The target is 5388_t:CDS:1 from Ambispora.

Target sequence, possibly one domain of the protein: MSFRLPYLLPIVTLIHSPTCATSIKALNILKSAKTASLDAFDIDIIDCTQQEVTKDQLVTIAEYLGNDFKQVLKKSSEDINSTVVQEKNTQNRSHEKIGEEFMPKTVDQFVNLVKGNPWSLRPPILVDWNKGHAMAVRQPEKINDFLIDLGYMRK

Starting minibinder sequence: MSEEEEEEARRVLERLRRKMEEFRRAQKEGNIELAIRIAEEVVRLYEEYKETAKSEEVKREMRRMALIMQFFLKVAGRRLSQ

A model of the two together, with the target as the first chain:
């Protein structure tokens, strides 16, 4: 009767870190959303602790995020409450934080920063390559809104 | 880089666009084996010619097509290996 396979399902990619609590929660919410949607989409996972996020992927993520692409970068605290002090033990002066002047302003600068400093990428990140949408996940519960906007879930 | 390289990149871009249309038709018809073959060709052409393009417009479009096909192939490979 029906021999067609659902290979045509939309794919949502999660750039994931299994050591990040927020990323673990994001994955769980995404899996729950897939079930709740009656498998309206497939989940693809890039474990950024095991795989390098490629230049092509980074460029595209930044293009999708537009002016918000800085949101996928780890900042050493955005304010004076940072307790993490990064020591660069060299004969040269070193920065413990990425200041506003070092924050990338262009996609090329962003890609070069992440390729040279893979630790600076902040998972989790959700991407729909085909529909051209990305989300820097900070509040994992907002993943459902993202999926609704993409048409994979009902309100 | 030469203008001849940019013209070649634009010819490849047009070929990729036609392949994407063929892919969409294959998907609509449920012809998964053909869709996989087309996706593999798109990725191969992109990898061969990605450094030839200098225009950001051409680079962006080629890259998007290749990424879509790469993720399709990743998912399709999992399904077919079951």
């Amino acid at each position: 009767m029906s021999f067609r396979l659902p290979y045509l399902l939309p794919i949502v990619t999660l750039i994931h870190s299994p050591t990040c609590a927020t990323s673990i929660k994001a994955l769980n919410i995404l899996k729950s959303a897939k079930t709740a949607s009656l498998d309206a989409f497939d989940i693809d996972i890039i474990d950024c602790t095991q795989q390098e996020v490629t230049k092509d992927q980074l460029v595209t993520i930044a293009e999708y995020l537009g002016n918000d692409f800085k949101q996928v970068l780890k900042k050493s605290s955005e304010d004076i409450n940072s307790t993490v002090v990064q020591e660069k033990n060299t004969q040269n002066r070193s920065h413990e934080k990425i200041g506003e002047e070092f924050m990338p302003k262009t996609v090329d600068q962003f890609v070069n920063l992440v390729k040279g400093n893979p630790w600076s990428l902040r998972p989790p990140i959700l991407v729909d390559w085909n529909k051209g949408h990305a989300m820097a996940v900070r509040q994992p519960e907002k993943i459902n809104d993202f999926l609704i906007d993409l048409g994979y879930m009902r309100k | 880089m030469s203008e001849e390289e940019e013209e070649e990149a634009r010819r490849v871009l047009e070929r990729l666009r036609r392949k994407m249309e063929e892919f969409r038709r294959a998907q609509k018809e449920g012809n998964i084996e053909l869709a996989i073959r087309i996706a593999e060709e798109v990725v191969r052409l992109y990898e061969e010619y990605k450094e030839t393009a200098k225009s950001e417009e051409v680079k962006r479009e080629m890259r998007r097509m290749a990424l879509i096909m790469q993720f399709f192939l990743k998912v399709a490979g999992r399904r077919l290996s079951q």

All structures and binding outcomes described here are computed, not measured.

The first candidate carries I68S and R79Y. Binder I68, in helix 3, rests against target W129 and N130, and loop residue R79 forms a salt bridge with target D42. Predicted affinity is lower, so the starting design remains the running best. S68 only grazes N130, and Y79 trades the bridge for contact with target L5. Lost nonpolar contact, lost charge pairing or both may be responsible.

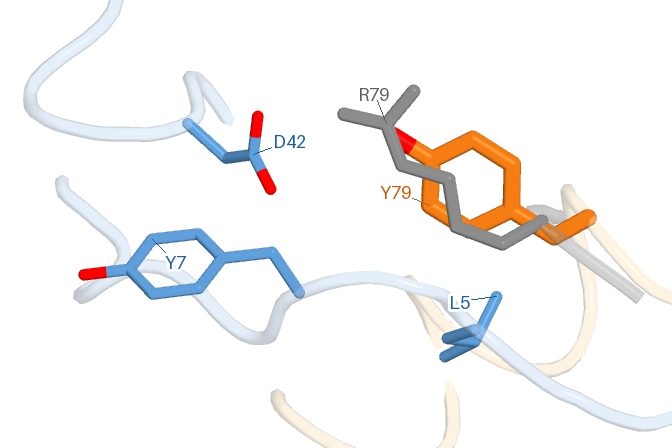
R79Y near target L5, Y7 and D42, with the old side chain gray, the new one orange and target residues blue. Only one of the repeated predictions is pictured each time, with dashes for its possible hydrogen bonds; the text goes by what most predictions agree on, which may be fewer bonds.

F72W enlarges a helix 3 residue that lightly contacts target Y7 and I11. Predicted affinity is about the same, and the mutation is not kept. W72 lies against target L8, apparently with no net benefit.

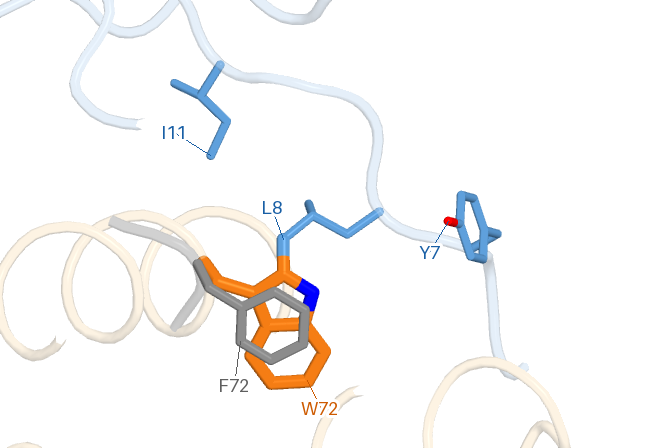
F72W with target Y7, L8 and I11.

R64N and R79S replace a helix 3 arginine that brushes target Y64, W129 and N130, and the loop arginine paired with target D42. The candidate is predicted to bind more weakly and is dropped. N64 only skims target T60 and Y64, S79 makes no lasting contact, and binder R78 loses its salt bridge to target D44. Reduced pairing with these acidic strand residues is a plausible cause.

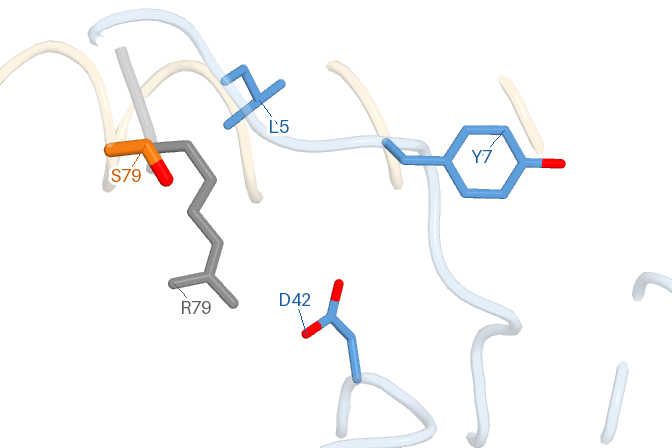
R79S with target L5, Y7 and D42.

V75K puts a positive charge in helix 3 where valine contacts target I11. This candidate is predicted to bind more tightly and becomes the running best. K75 forms a salt bridge with target D42, and the binder shifts, pairing its K50 with target D56. Binder F71 moves from target I46 and W129 to I11 and D42, while binder K74 loses some contact with target D44. The added charge pairs probably outweigh the losses.

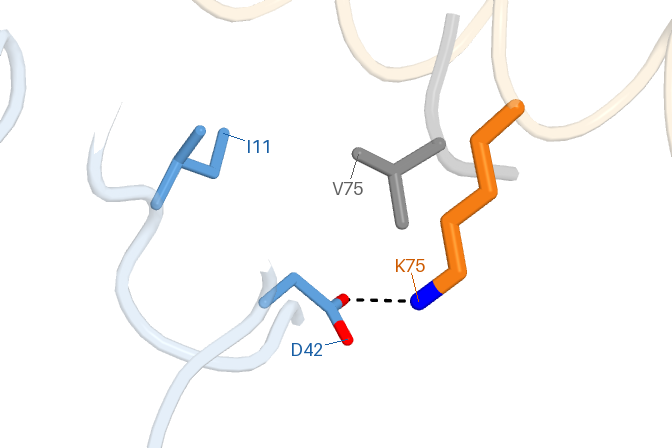
V75K with target I11 and D42.

The next candidate adds K28R, L45I and F71L. Binder K28 in helix 1 touches target Y7, L45 in helix 2 has no stable target contact, and F71 in helix 3 covers target I11, D42 and D44. Predicted affinity is higher, and all three mutations join V75K in the running best. Binder R28 and I45 do not engage the target, while L71 keeps I11 and D44. The binder repositions, bringing its K74, K75 and R79 against target D44, I11 and D42, respectively, while its K50 bridge and the packing of its Q27 against Y7 disappear. The smaller leucine may let helix 3 settle better, although its effect is not isolated.

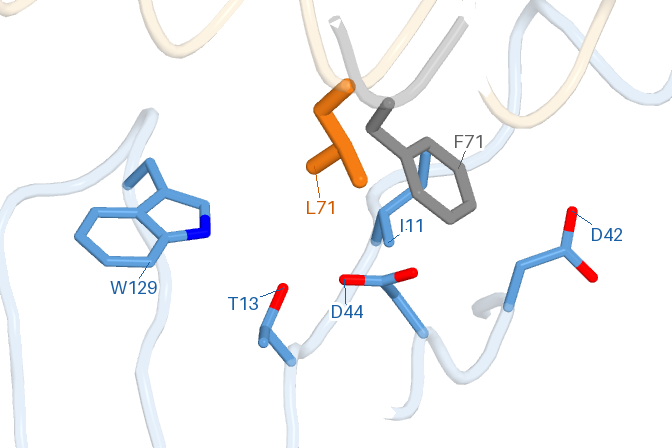
F71L with target I11, T13, D42, D44 and W129.

Q27V and I32L alter residues facing a target loop. Q27, in helix 1, hydrogen bonds to the backbone of target Y7 and touches L8, while I32, in helix 2, contacts target L5 and Y7. Binding is expected to be similar, and the running best stands. In a shifted pose, V27 meets Y7 and L32 disengages. Binder K75 gains a hydrogen bond to the target P6 backbone and binder R79 loses its bridge, so gains and losses may cancel.

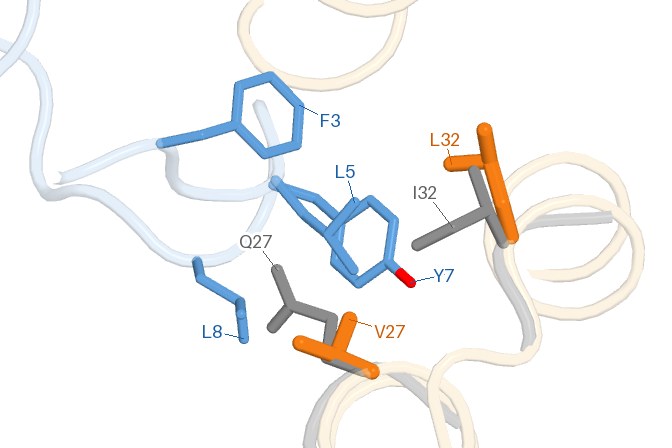
Q27V and I32L with target F3, L5, Y7 and L8.

L67V, L71I and A76I all fall in helix 3. L67 sits against target D56, T60 and W129, L71 against target I11 and D44, and A76 against target Y7. The candidate is expected to be a weaker binder and is set aside. V67 no longer reaches T60, whereas I71 adds W129 and I76 retains Y7. The shorter residue at 67 may be the cost, as may three beta-branched side chains, which generally suit helices less well.

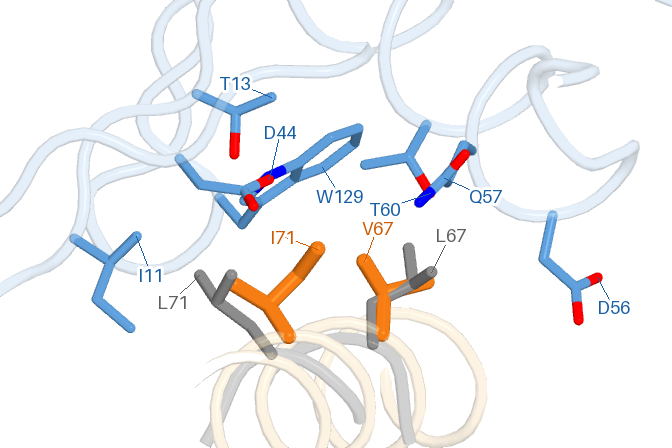
L71I and L67V with target I11, D44, D56, T60 and W129.

L67S and L71V shorten the same two leucines, and L80G removes a loop side chain that grazes target Y7. Predicted affinity is far lower, and none is kept. S67 retains only target W129, while V71 touches target I11, D44 and W129. Binder K75 leaves I11 and binder R79 loses its bridge, although the K50 bridge returns. A small polar residue at 67 probably leaves the surface around target D56 and T60 poorly filled, but the other mutations may contribute.

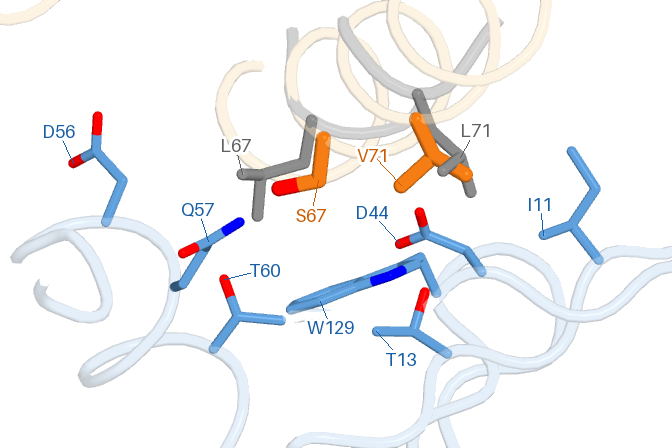
L71V and L67S with target I11, D44, D56, T60 and W129.

I68Y places an aromatic ring where isoleucine meets target W129 and N130. The candidate is predicted to bind much more weakly than the running best and is discarded. Y68 keeps N130 but loses W129. This single mutation suggests that an aliphatic side chain fits against the tryptophan in a way the bulkier, more polar tyrosine cannot.

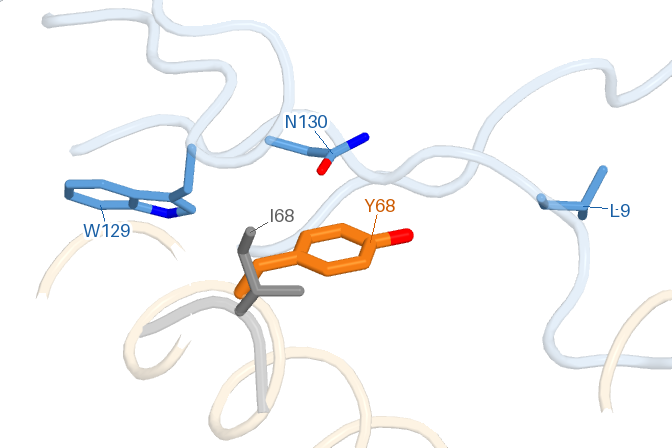
I68Y with target L9, W129 and N130.

Q27D replaces the glutamine that contacts the target Y7 backbone and L8. Predicted affinity hardly changes, so glutamine stays. D27 touches target P6 and Y7 and hydrogen bonds to the Y7 and L8 backbones, and binder F23, L71 and K75 gain contacts. These may be offset as binder I68, K75 and R79 part from target W129, I11 and D42, respectively.

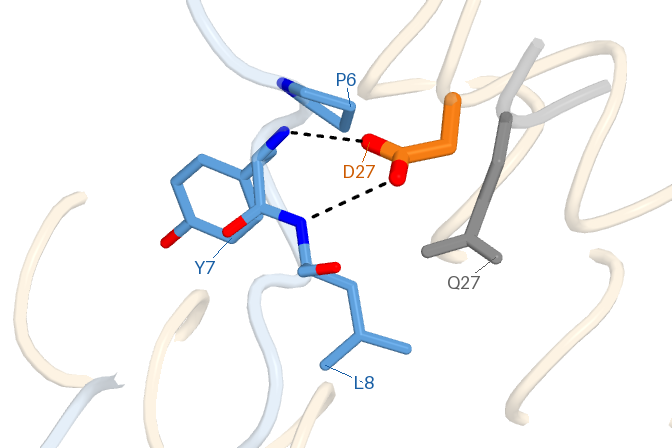
Q27D with target P6, Y7 and L8.

M65I changes a helix 3 residue with no persistent target contact. The candidate is expected to bind about as well and is not adopted. I65 also stays off the interface, which likely explains the result. Elsewhere, binder R24 hydrogen bonds to target N130, and binder E56 approaches the similarly charged target E63.

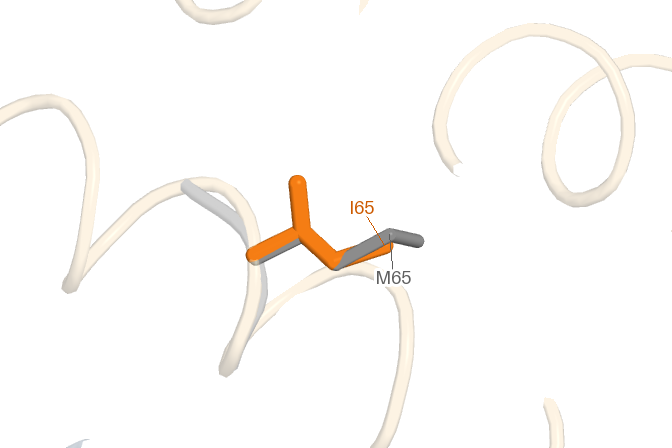
M65I, with no target residue near enough to draw.

R64N, now alone, replaces an arginine that in the running best hydrogen bonds to the backbone of target N130. Predicted affinity is essentially unchanged, and the mutation is left out. N64 bonds to target Y64 instead, while binder R79 loses its bridge and binder E56 nears target E63. Arginine thus seems dispensable here, hinting that R79S caused the earlier decline, though in a different background.

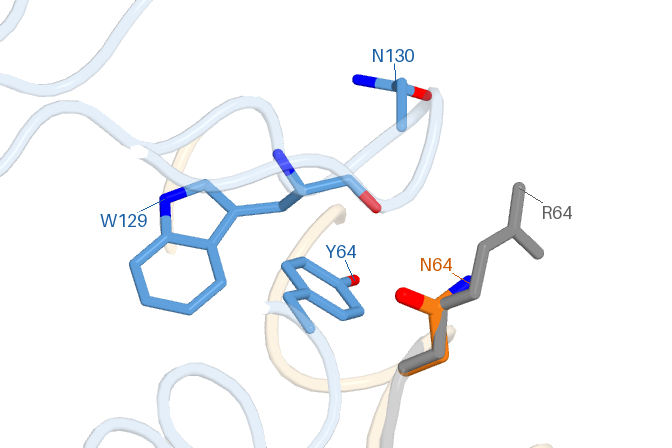
R64N with target Y64, W129 and N130.

R79M and L80A modify the binder loop, where R79 contacts target P6 and Y7 and pairs with D42, and L80 brushes Y7. With predicted affinity about level, the running best is retained. M79 keeps P6 and Y7 without the bridge, A80 has no lasting contact, and binder K75 bonds to the P6 backbone. The charge at 79 may matter little once K75 supplies one nearby.

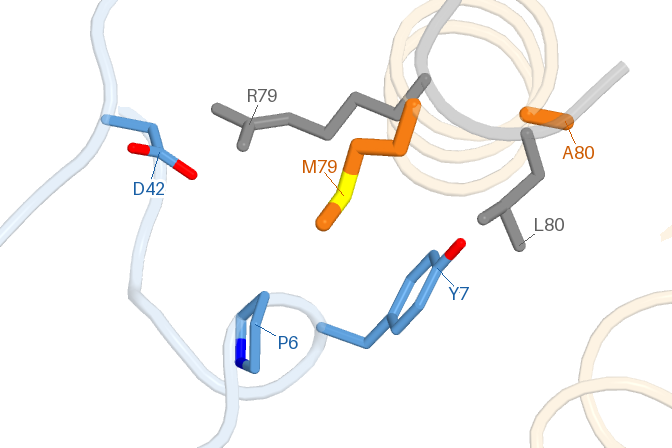
R79M and L80A with target P6, Y7 and D42.

Q27V by itself removes the amide that bonds to the target Y7 backbone beside L8. The candidate is predicted to bind comparably and is not carried forward. V27 lies against Y7 and L8, binder K75 moves from target I11 to Y7, and the R79 bridge is lost. Nonpolar contact appears able to substitute for the hydrogen bond.

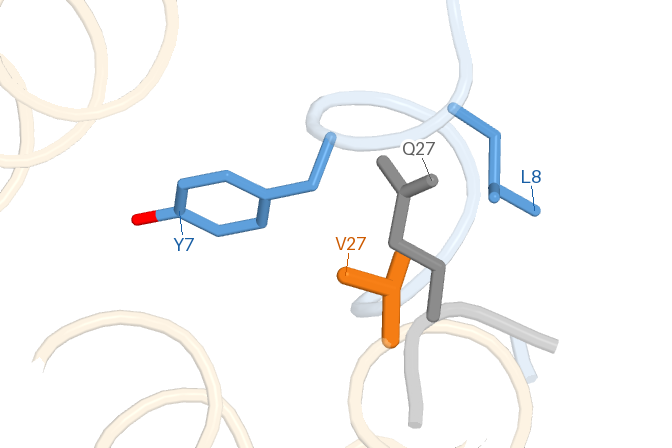
Q27V with target Y7 and L8.

Q27L and I32V change that glutamine together with the isoleucine touching target L5 and Y7. No clear difference in predicted affinity results, and neither is kept. L27 contacts target L8, V32 holds only Y7, and binder R79 loses its bridge. This target loop seems tolerant of varied partners.

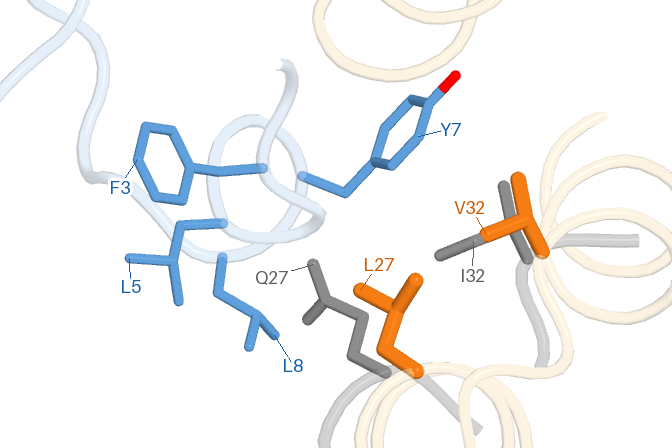
Q27L and I32V with target F3, L5, Y7 and L8.

R64V and I68L replace the arginine bonded to the target N130 backbone and the isoleucine against target W129 and N130. The candidate is expected to be a stronger binder and becomes the running best. V64 lightly touches target T60, Y64 and W129, and L68 keeps both partners. Binder K75 leaves target I11, the R79 bridge is lost, and binder E56 nears target E63. These contacts do not explain the gain, though leucine may fit the site or the helix better.

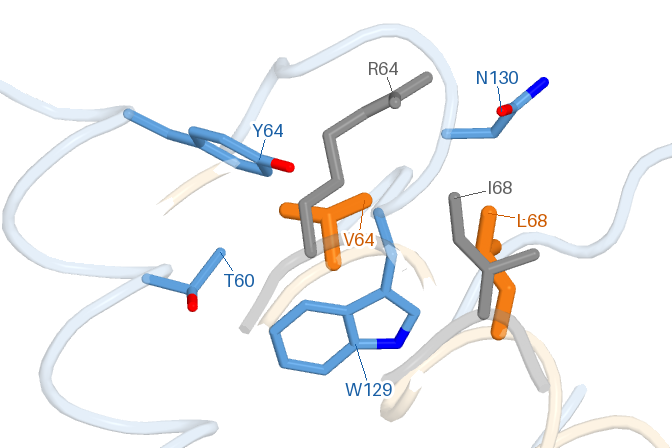
R64V and I68L with target T60, Y64, W129 and N130.

The best design overall carries K28R, L45I, R64V, I68L, F71L and V75K. It has a confidently modelled interface and is predicted to bind far more tightly than the start.

Final sequence: MSEEEEEEARRVLERLRRKMEEFRRAQREGNIELAIRIAEEVVRIYEEYKETAKSEEVKREMRVMALLMQLFLKKAGRRLSQ

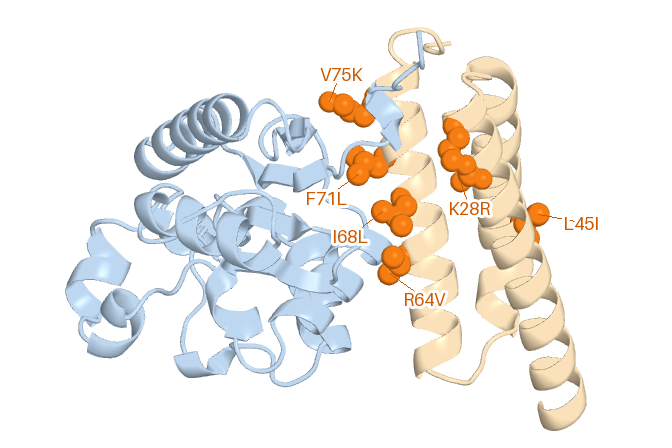
The final complex, with the target pale blue, the binder pale orange and side chains that differ from the start as orange spheres.

For this target, the predictions favor an interface carried by binder helix 3, with an aliphatic center flanked by positive charges. Leucines at 67, 68 and 71 cover target T60, W129, I11 and their neighbors. On one side, binder R60 and R63 pair with target E63, and Y46 from helix 2 hydrogen bonds to target D56. On the other, binder K74 pairs with target D44 and bonds to the target I45 backbone, while lysine is preferred over valine at 75, where it finally bonds to the target I43 backbone. Binder positions 27, 32, 65 and 72 tolerate the substitutions tried, and 79 accepts methionine in a design containing K75. The predictions disfavor tyrosine at 68 and, on evidence from combined mutations only, serine at 68, shorter or beta-branched residues at 67 and 71, and removal of R79 when K75 is absent.